# A nanobody against the bacterial XisI protein

Target, XisI: MPNVVICNTSPLQYLYQLGYLELLLHFYQQVRIAPAVIRELLAHHAQRYPVCDGMEIQELYDTEHDHYQVLLLGWEDLHRVYQCLLHIDVKDGKIRIQEDRTESGVANELVALGVPKYDIVLAFHAPYKRPYTGFAAESS

Starting nanobody: QVQLVESGGALVQPGGSLRLSCAASGFTISDFPLRWYRQAPGKEREWVAGMIKDGSLTSYEDSVKGRFTISRDDARNTVYLQMNSLKPEDTAVYYCNVFDDKEYWGQGTQVTVSS

In silico complex, binder last:
């Protein structure tokens, strides 16, 4: 049933307005605050990743669509290196970790930095595995 | 046996400072991300500050940013929360937290900011 909020408020209508405000604050956190934490964490890992001659790290931050990546690229002898080290999306109020090649695991670091555990999806796991991770079990 | 013990909570006047300690035993704190939470009467427990595993990146809840500082002493296996410019709104029980496969919590330490 759609909740219709009326400007003139009784105590019950005020509670409905607060419910909408909670939803807006959660969305605001995911749209405005979480991207900043994600970018800071990804930049931290990019700066600390050891890079040999012939290699480079690229940070690709699409703030318009909330796609945040760290890539390793270059050449190792005669072999092309093109590898996503970290890929995090913000979508539908969730933080989706699409790729994480760090030893420490960025999901736990995001939680330490204030991202709620239930807002994180380990998207590099198939949906049926996600209930066993301790993070959000959102499918797809 | 894994244990976290918070201490340093006290009654303090507005504008005052406190340093909370969380002594860990049964594990090494530098192996885990570290967090402080607080719970005011009648409210849910809320995240206050956190530190990633290598200690080089920290984050703070907006209302405490610039006033609180999380730190650790690896030799003493202890995490700290330095709280400056305390306000009545900071009154709560403060908990340290370590997250791995399981979450570990201390018993909490009471901070009261009152004239």

The site was mostly helical and drew on two stretches of the target. One supplied E40, L41, H44 and R48. The other supplied N108, E109, V111, A112 and L113, with the loop residues S104, G105 and G114 nearby. Residues are numbered sequentially along each chain, not by an antibody scheme.

In the starting nanobody, CDR2 spanned both stretches: I52 and L57 made nonpolar contacts, while D54, S56 and S59 formed hydrogen bonds. P33 and R35 of CDR1, the framework residue W47 and F99 of CDR3 faced the second stretch. Every structure here was computed, and every statement about binding rests on a prediction about the modelled interface, not on a measurement.

## 1. I52H

The predicted affinity conferred by I52H trailed far behind that of the running best, at this point the starting nanobody. Binder residue I52, in CDR2, had rested against target H44, E109 and L113, where the two stretches met. With histidine, the complex could not be modelled reliably, so there were no new contacts to interpret. A flat, polar ring was plausibly a poor substitute for a branched hydrocarbon beside L113. The mutation was discarded.

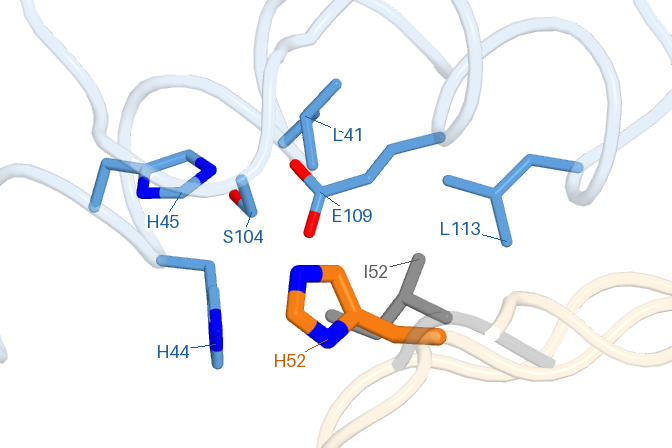
I52H overlaid on the earlier pose, with the old side chain in gray, the new one in orange and target residues, including L41, H44, E109 and L113, in blue. Each close-up shows one of several predicted models, with close polar atoms joined by dashes; the description keeps to bonds found in a majority of the models.

## 2. S56G

Relative to the running best, S56G made the predicted interaction with the target stronger. The serine, in CDR2, had formed hydrogen bonds with target H44 and R48, whereas the glycine only grazed H44. The contacts therefore did not explain the gain. Glycine can adopt backbone angles that strain other residues and may have let the loop settle more comfortably, while exposed hydrogen bonds often contribute little because water competes for them. S56G was carried forward.

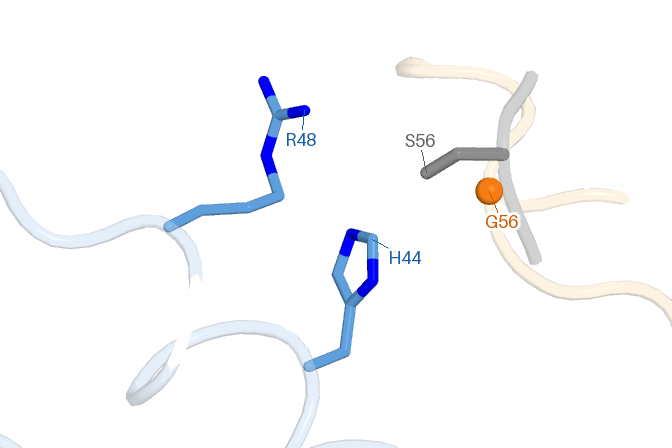
S56G shown with target H44 and R48.

## 3. F99L

With F99L, the binder's modelled hold on the target was neither appreciably tighter nor looser. The phenylalanine, in CDR3, had lain against target N108 and K117. Leucine kept N108 and exchanged K117 for V111 and A112. Those nonpolar neighbors suited an aliphatic side chain and may have made up for the loss of the ring. The running best kept F99.

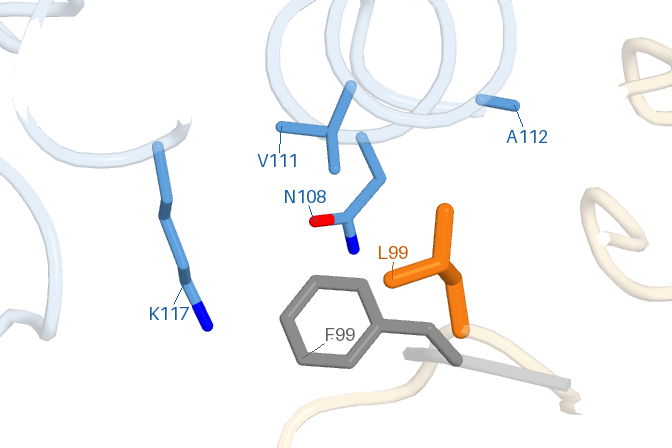
F99L shown with target N108, V111, A112 and K117.

## 4. G50R

The affinity predicted for G50R fell far short of that of the running best. Binder G50, at the base of CDR2, had been in marginal contact with target A112 and L113, and the arginine variant gave no dependable binding geometry. Slight contact by a glycine need not mean that there is room to spare. Here a long, charged side chain probably could not fit against the nonpolar end of the helix. G50 stayed.

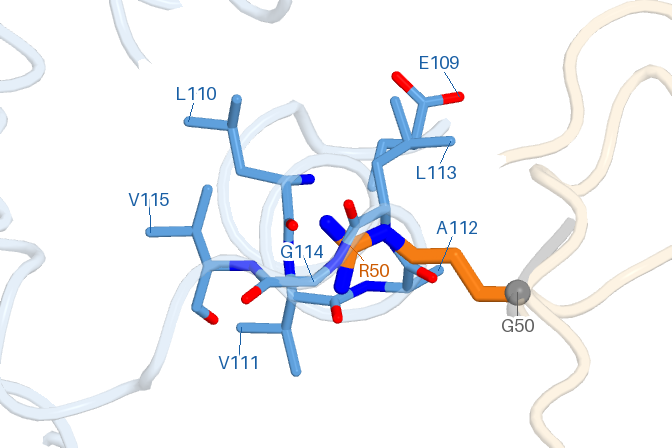
G50R overlaid on the earlier pose, beside the target segment from E109 to V115.

## 5. I52R

Relative to the running best, I52R made the modelled interaction much weaker. In the running best, binder I52 touched target L41 as well as H44, E109 and L113. Arginine might in principle have paired with E109, but no trustworthy arrangement of the complex emerged. Placing a charge between L41 and L113 would have stripped it of water, a likely cost on top of its extra length. The mutation was dropped.

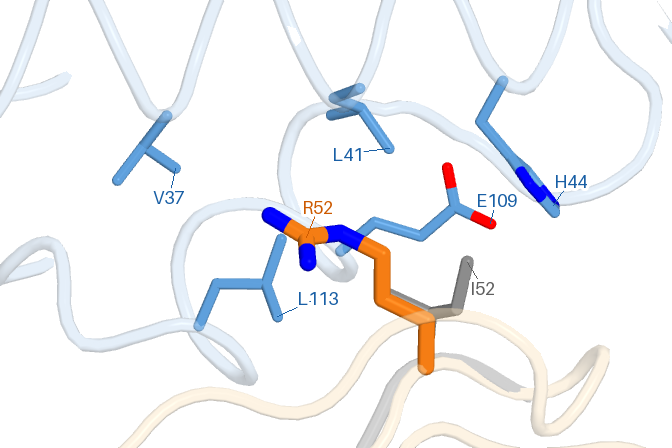
I52R overlaid on the earlier pose, among target V37, L41, H44, E109 and L113.

## 6. I52A

I52A greatly loosened the binder's predicted hold on the target. The contacts of isoleucine with target L41, H44, E109 and L113 gave way to a complex too uncertain to describe. Alanine added neither bulk nor polarity, so crowding and buried charge could not account for this loss. The likelier reading was that position 52 had to fill the space between the two stretches, and a methyl group was too small. I52 was retained.

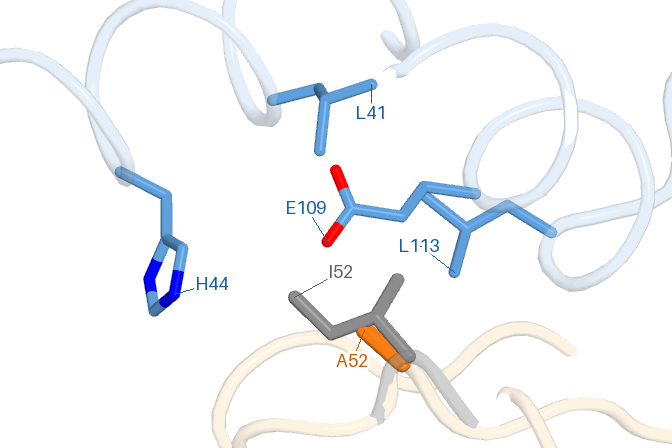
I52A overlaid on the earlier pose, with target L41, H44, E109 and L113.

## 7. I52Y

The computed affinity with I52Y lay far below that of the running best. Tyrosine offered ample surface for target L41, H44, E109 and L113, yet the model could not place this variant with confidence either. Together with histidine, arginine and alanine, it suggested that the position demanded a particular shape as well as nonpolar character. The compact, branched isoleucine remained.

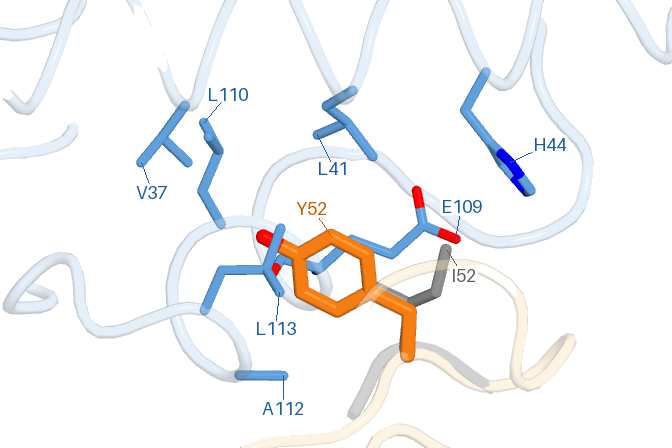
I52Y overlaid on the earlier pose, with target residues including V37, L41, H44, E109 and L113.

## 8. L57A

Relative to the running best, L57A made the predicted interaction far weaker. Binder L57, in CDR2, had covered target E40, L41, H44 and L113, sharing much of that surface with I52. Shortening it to alanine left the binding mode unresolved. The two binder side chains appeared to form a joint hydrophobic core with the target's leucines, and trimming either probably left a gap. L57 was kept.

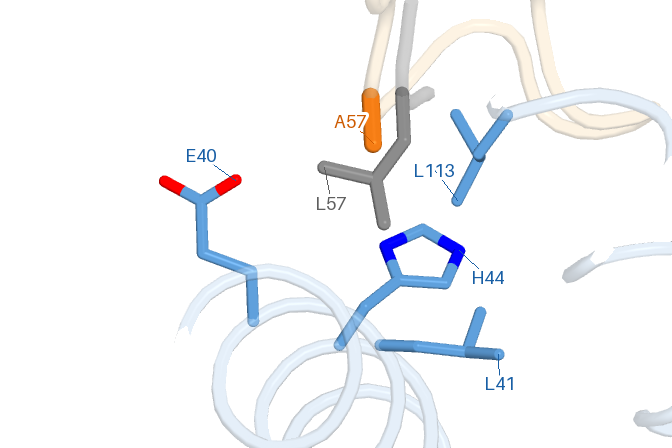
L57A shown with target E40, L41, H44 and L113.

## 9. P33Y and K102G

Together, P33Y and K102G tightened the binder's modelled hold on the target. In CDR1, P33 had touched only target N108, while the tyrosine extended across N108, E109 and A112. A broad ring can lie along a helix and cover both a small residue such as alanine and the stems of polar neighbors. Position 102, in CDR3, had no persistent target contact as either lysine or glycine.

The tyrosine offered the more visible explanation, but neither mutation was tested alone, so the gain belonged to the pair. Both were carried forward.

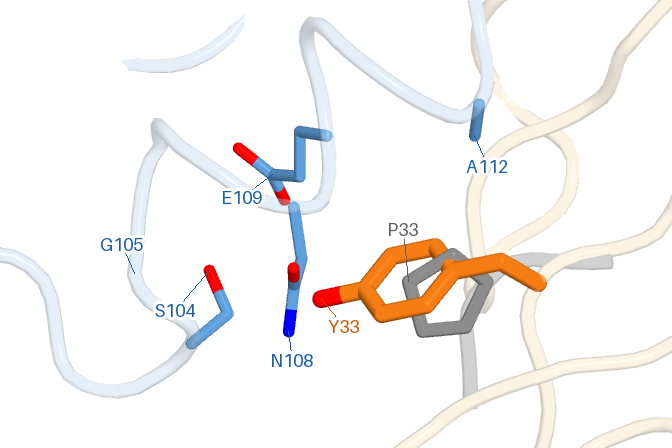
P33Y shown with target S104, G105, N108, E109 and A112.

## 10. L57K

The predicted affinity conferred by L57K trailed that of the running best by a wide margin. The lysine formed a salt bridge with target E40 and still touched L113, but it lacked the leucine's contacts with L41 and H44. The binder also shifted on the target, and its D54 lost the hydrogen bond to H44.

An ion pair apparently could not repay the loss of close nonpolar packing. As with alanine, the result suggested that this position needed hydrophobic bulk against L41. The mutation was not adopted.

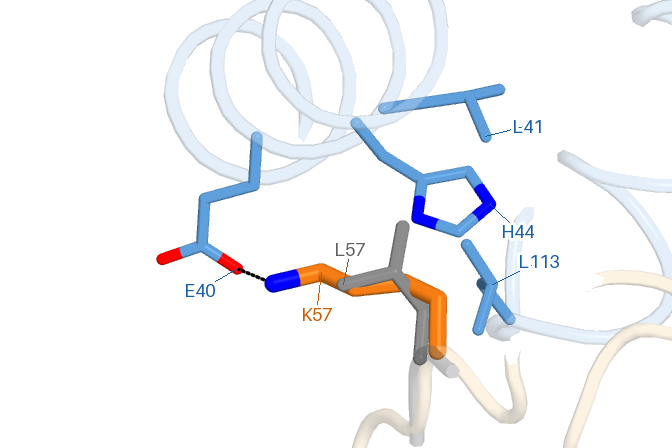
L57K shown with target E40, L41, H44 and L113.

## 11. F99L

Relative to the running best, which now carried Y33 and G102, F99L made the computed interaction much weaker. In this background, binder F99 lay against target N108, V111 and A112, whereas leucine only brushed V111.

The same mutation had been roughly neutral in design 3, when leucine reached that whole patch. One possibility was that Y33, which also contacted N108 and A112, had changed the fit so that only the larger ring could reach. Tolerance of a mutation in one background thus did not guarantee it in another. F99 stayed.

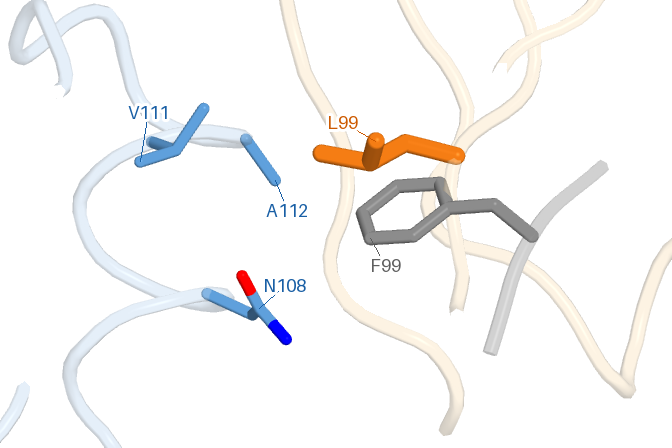
F99L shown with target N108, V111 and A112.

## 12. S30E

S30E left the binder's predicted hold on the target about the same. Neither the serine nor the glutamate at this CDR1 position made lasting contact with the target. The added charge presumably remained in water, with no partner to gain and no packing to disturb. The running best kept S30.

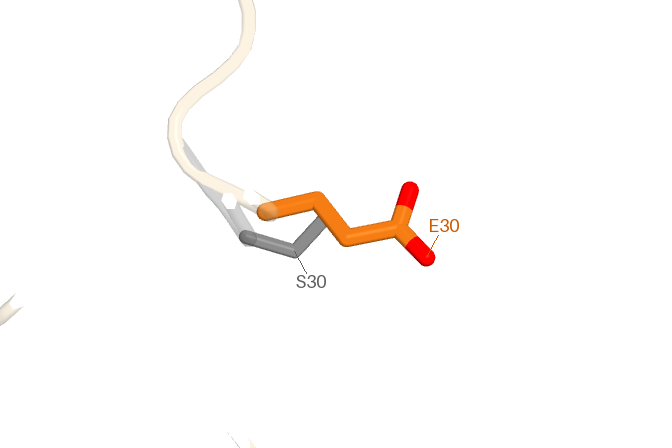
S30E, with no target residue close enough to be drawn.

## 13. R35S and F99L

The affinity predicted for R35S with F99L trailed that of the running best. Binder R35, in CDR1, had leaned against target A112, and the serine instead formed a hydrogen bond with that residue's backbone. L99 touched N108 and V111 but lacked the phenylalanine's contact with A112. Elsewhere, binder W47 gained a hydrogen bond to the A112 backbone, and the backbone of binder D100 gained one to target N108.

The loss was smaller than with F99L alone in design 11, suggesting that the small serine partly compensated, perhaps by allowing a closer approach. Even so, the added hydrogen bonds did not close the gap, and neither mutation was kept.

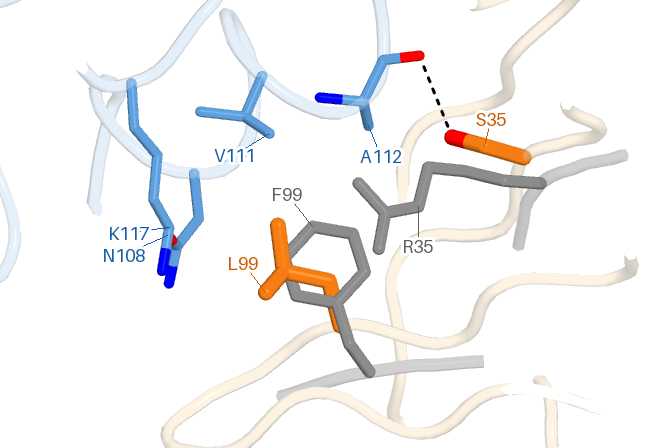
R35S and F99L shown with target N108, V111, A112 and K117.

## 14. G50P and F99S

Relative to the running best, G50P with F99S made the modelled interaction far weaker. Binder G50 had skimmed target A112 and L113, and F99 had covered N108, V111 and A112. The double mutant had no well-defined placement on the target. Proline could have distorted the strand leading into CDR2, and serine removed most of the nonpolar surface at position 99. Either might have been enough, and their effects could not be separated. Both were discarded.

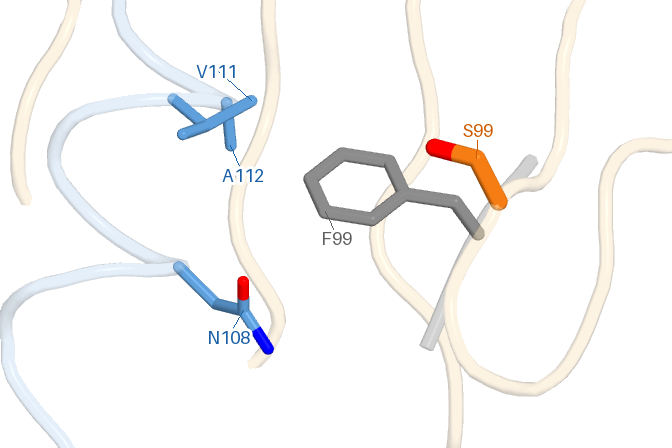
F99S overlaid on the earlier pose, with target N108, V111 and A112.

## 15. G102D

G102D gave the binder a tighter predicted hold on the target. Neither glycine nor aspartate at this CDR3 position was in sustained contact with the target, so the contacts did not explain the improvement. An indirect effect on the loop's shape or on the binder's overall charge was possible. The mutation was carried forward.

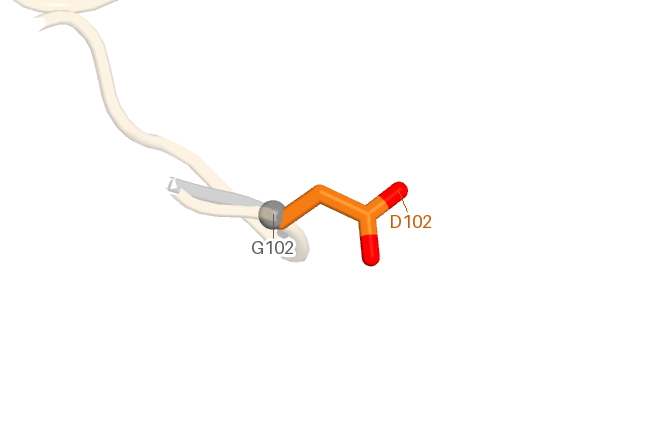
G102D, with no target residue near enough to be drawn.

## The best design

The best sequence overall: QVQLVESGGALVQPGGSLRLSCAASGFTISDFYLRWYRQAPGKEREWVAGMIKDGGLTSYEDSVKGRFTISRDDARNTVYLQMNSLKPEDTAVYYCNVFDDDEYWGQGTQVTVSS

This nanobody differed from the start by P33Y, S56G and K102D, the last reached by way of glycine. Its predicted binding was far stronger than that of the starting nanobody, although the modelled interface was only moderately certain. In this model, binder Y33 also formed a hydrogen bond with the backbone of target S104.

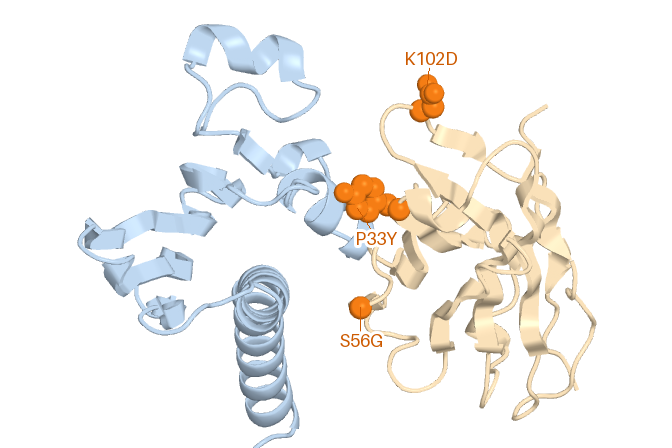
The final complex, with the target in pale blue, the binder in pale orange and the side chains that differ from the start as orange spheres.

## What the target wanted from a binder

The predictions favored a closely fitted hydrophobic core, with binder I52 and L57 against the surface formed by target L41, H44 and L113. Both positions appeared to need a branched, medium-sized aliphatic side chain. Around this core, the best design retained hydrogen bonds from binder D54 to target H44 and from binder S59 to the L113 backbone, with binder W47 against L113 and G114, though these positions were never varied.

Along target N108 to A112, the predictions favored aromatic rings: phenylalanine at binder position 99 and tyrosine at 33, the latter tested only alongside K102G. They also favored keeping glycine at 50, and introducing glycine at 56 and aspartate at 102, two gains that direct contacts did not explain.

The changes to avoid were small, charged or aromatic residues at 52, small or charged ones at 57, a bulky one at 50, and a smaller residue at 99 once Y33 and G102 had been introduced. In these models, a new salt bridge or extra hydrogen bonds did not make up for lost nonpolar fit.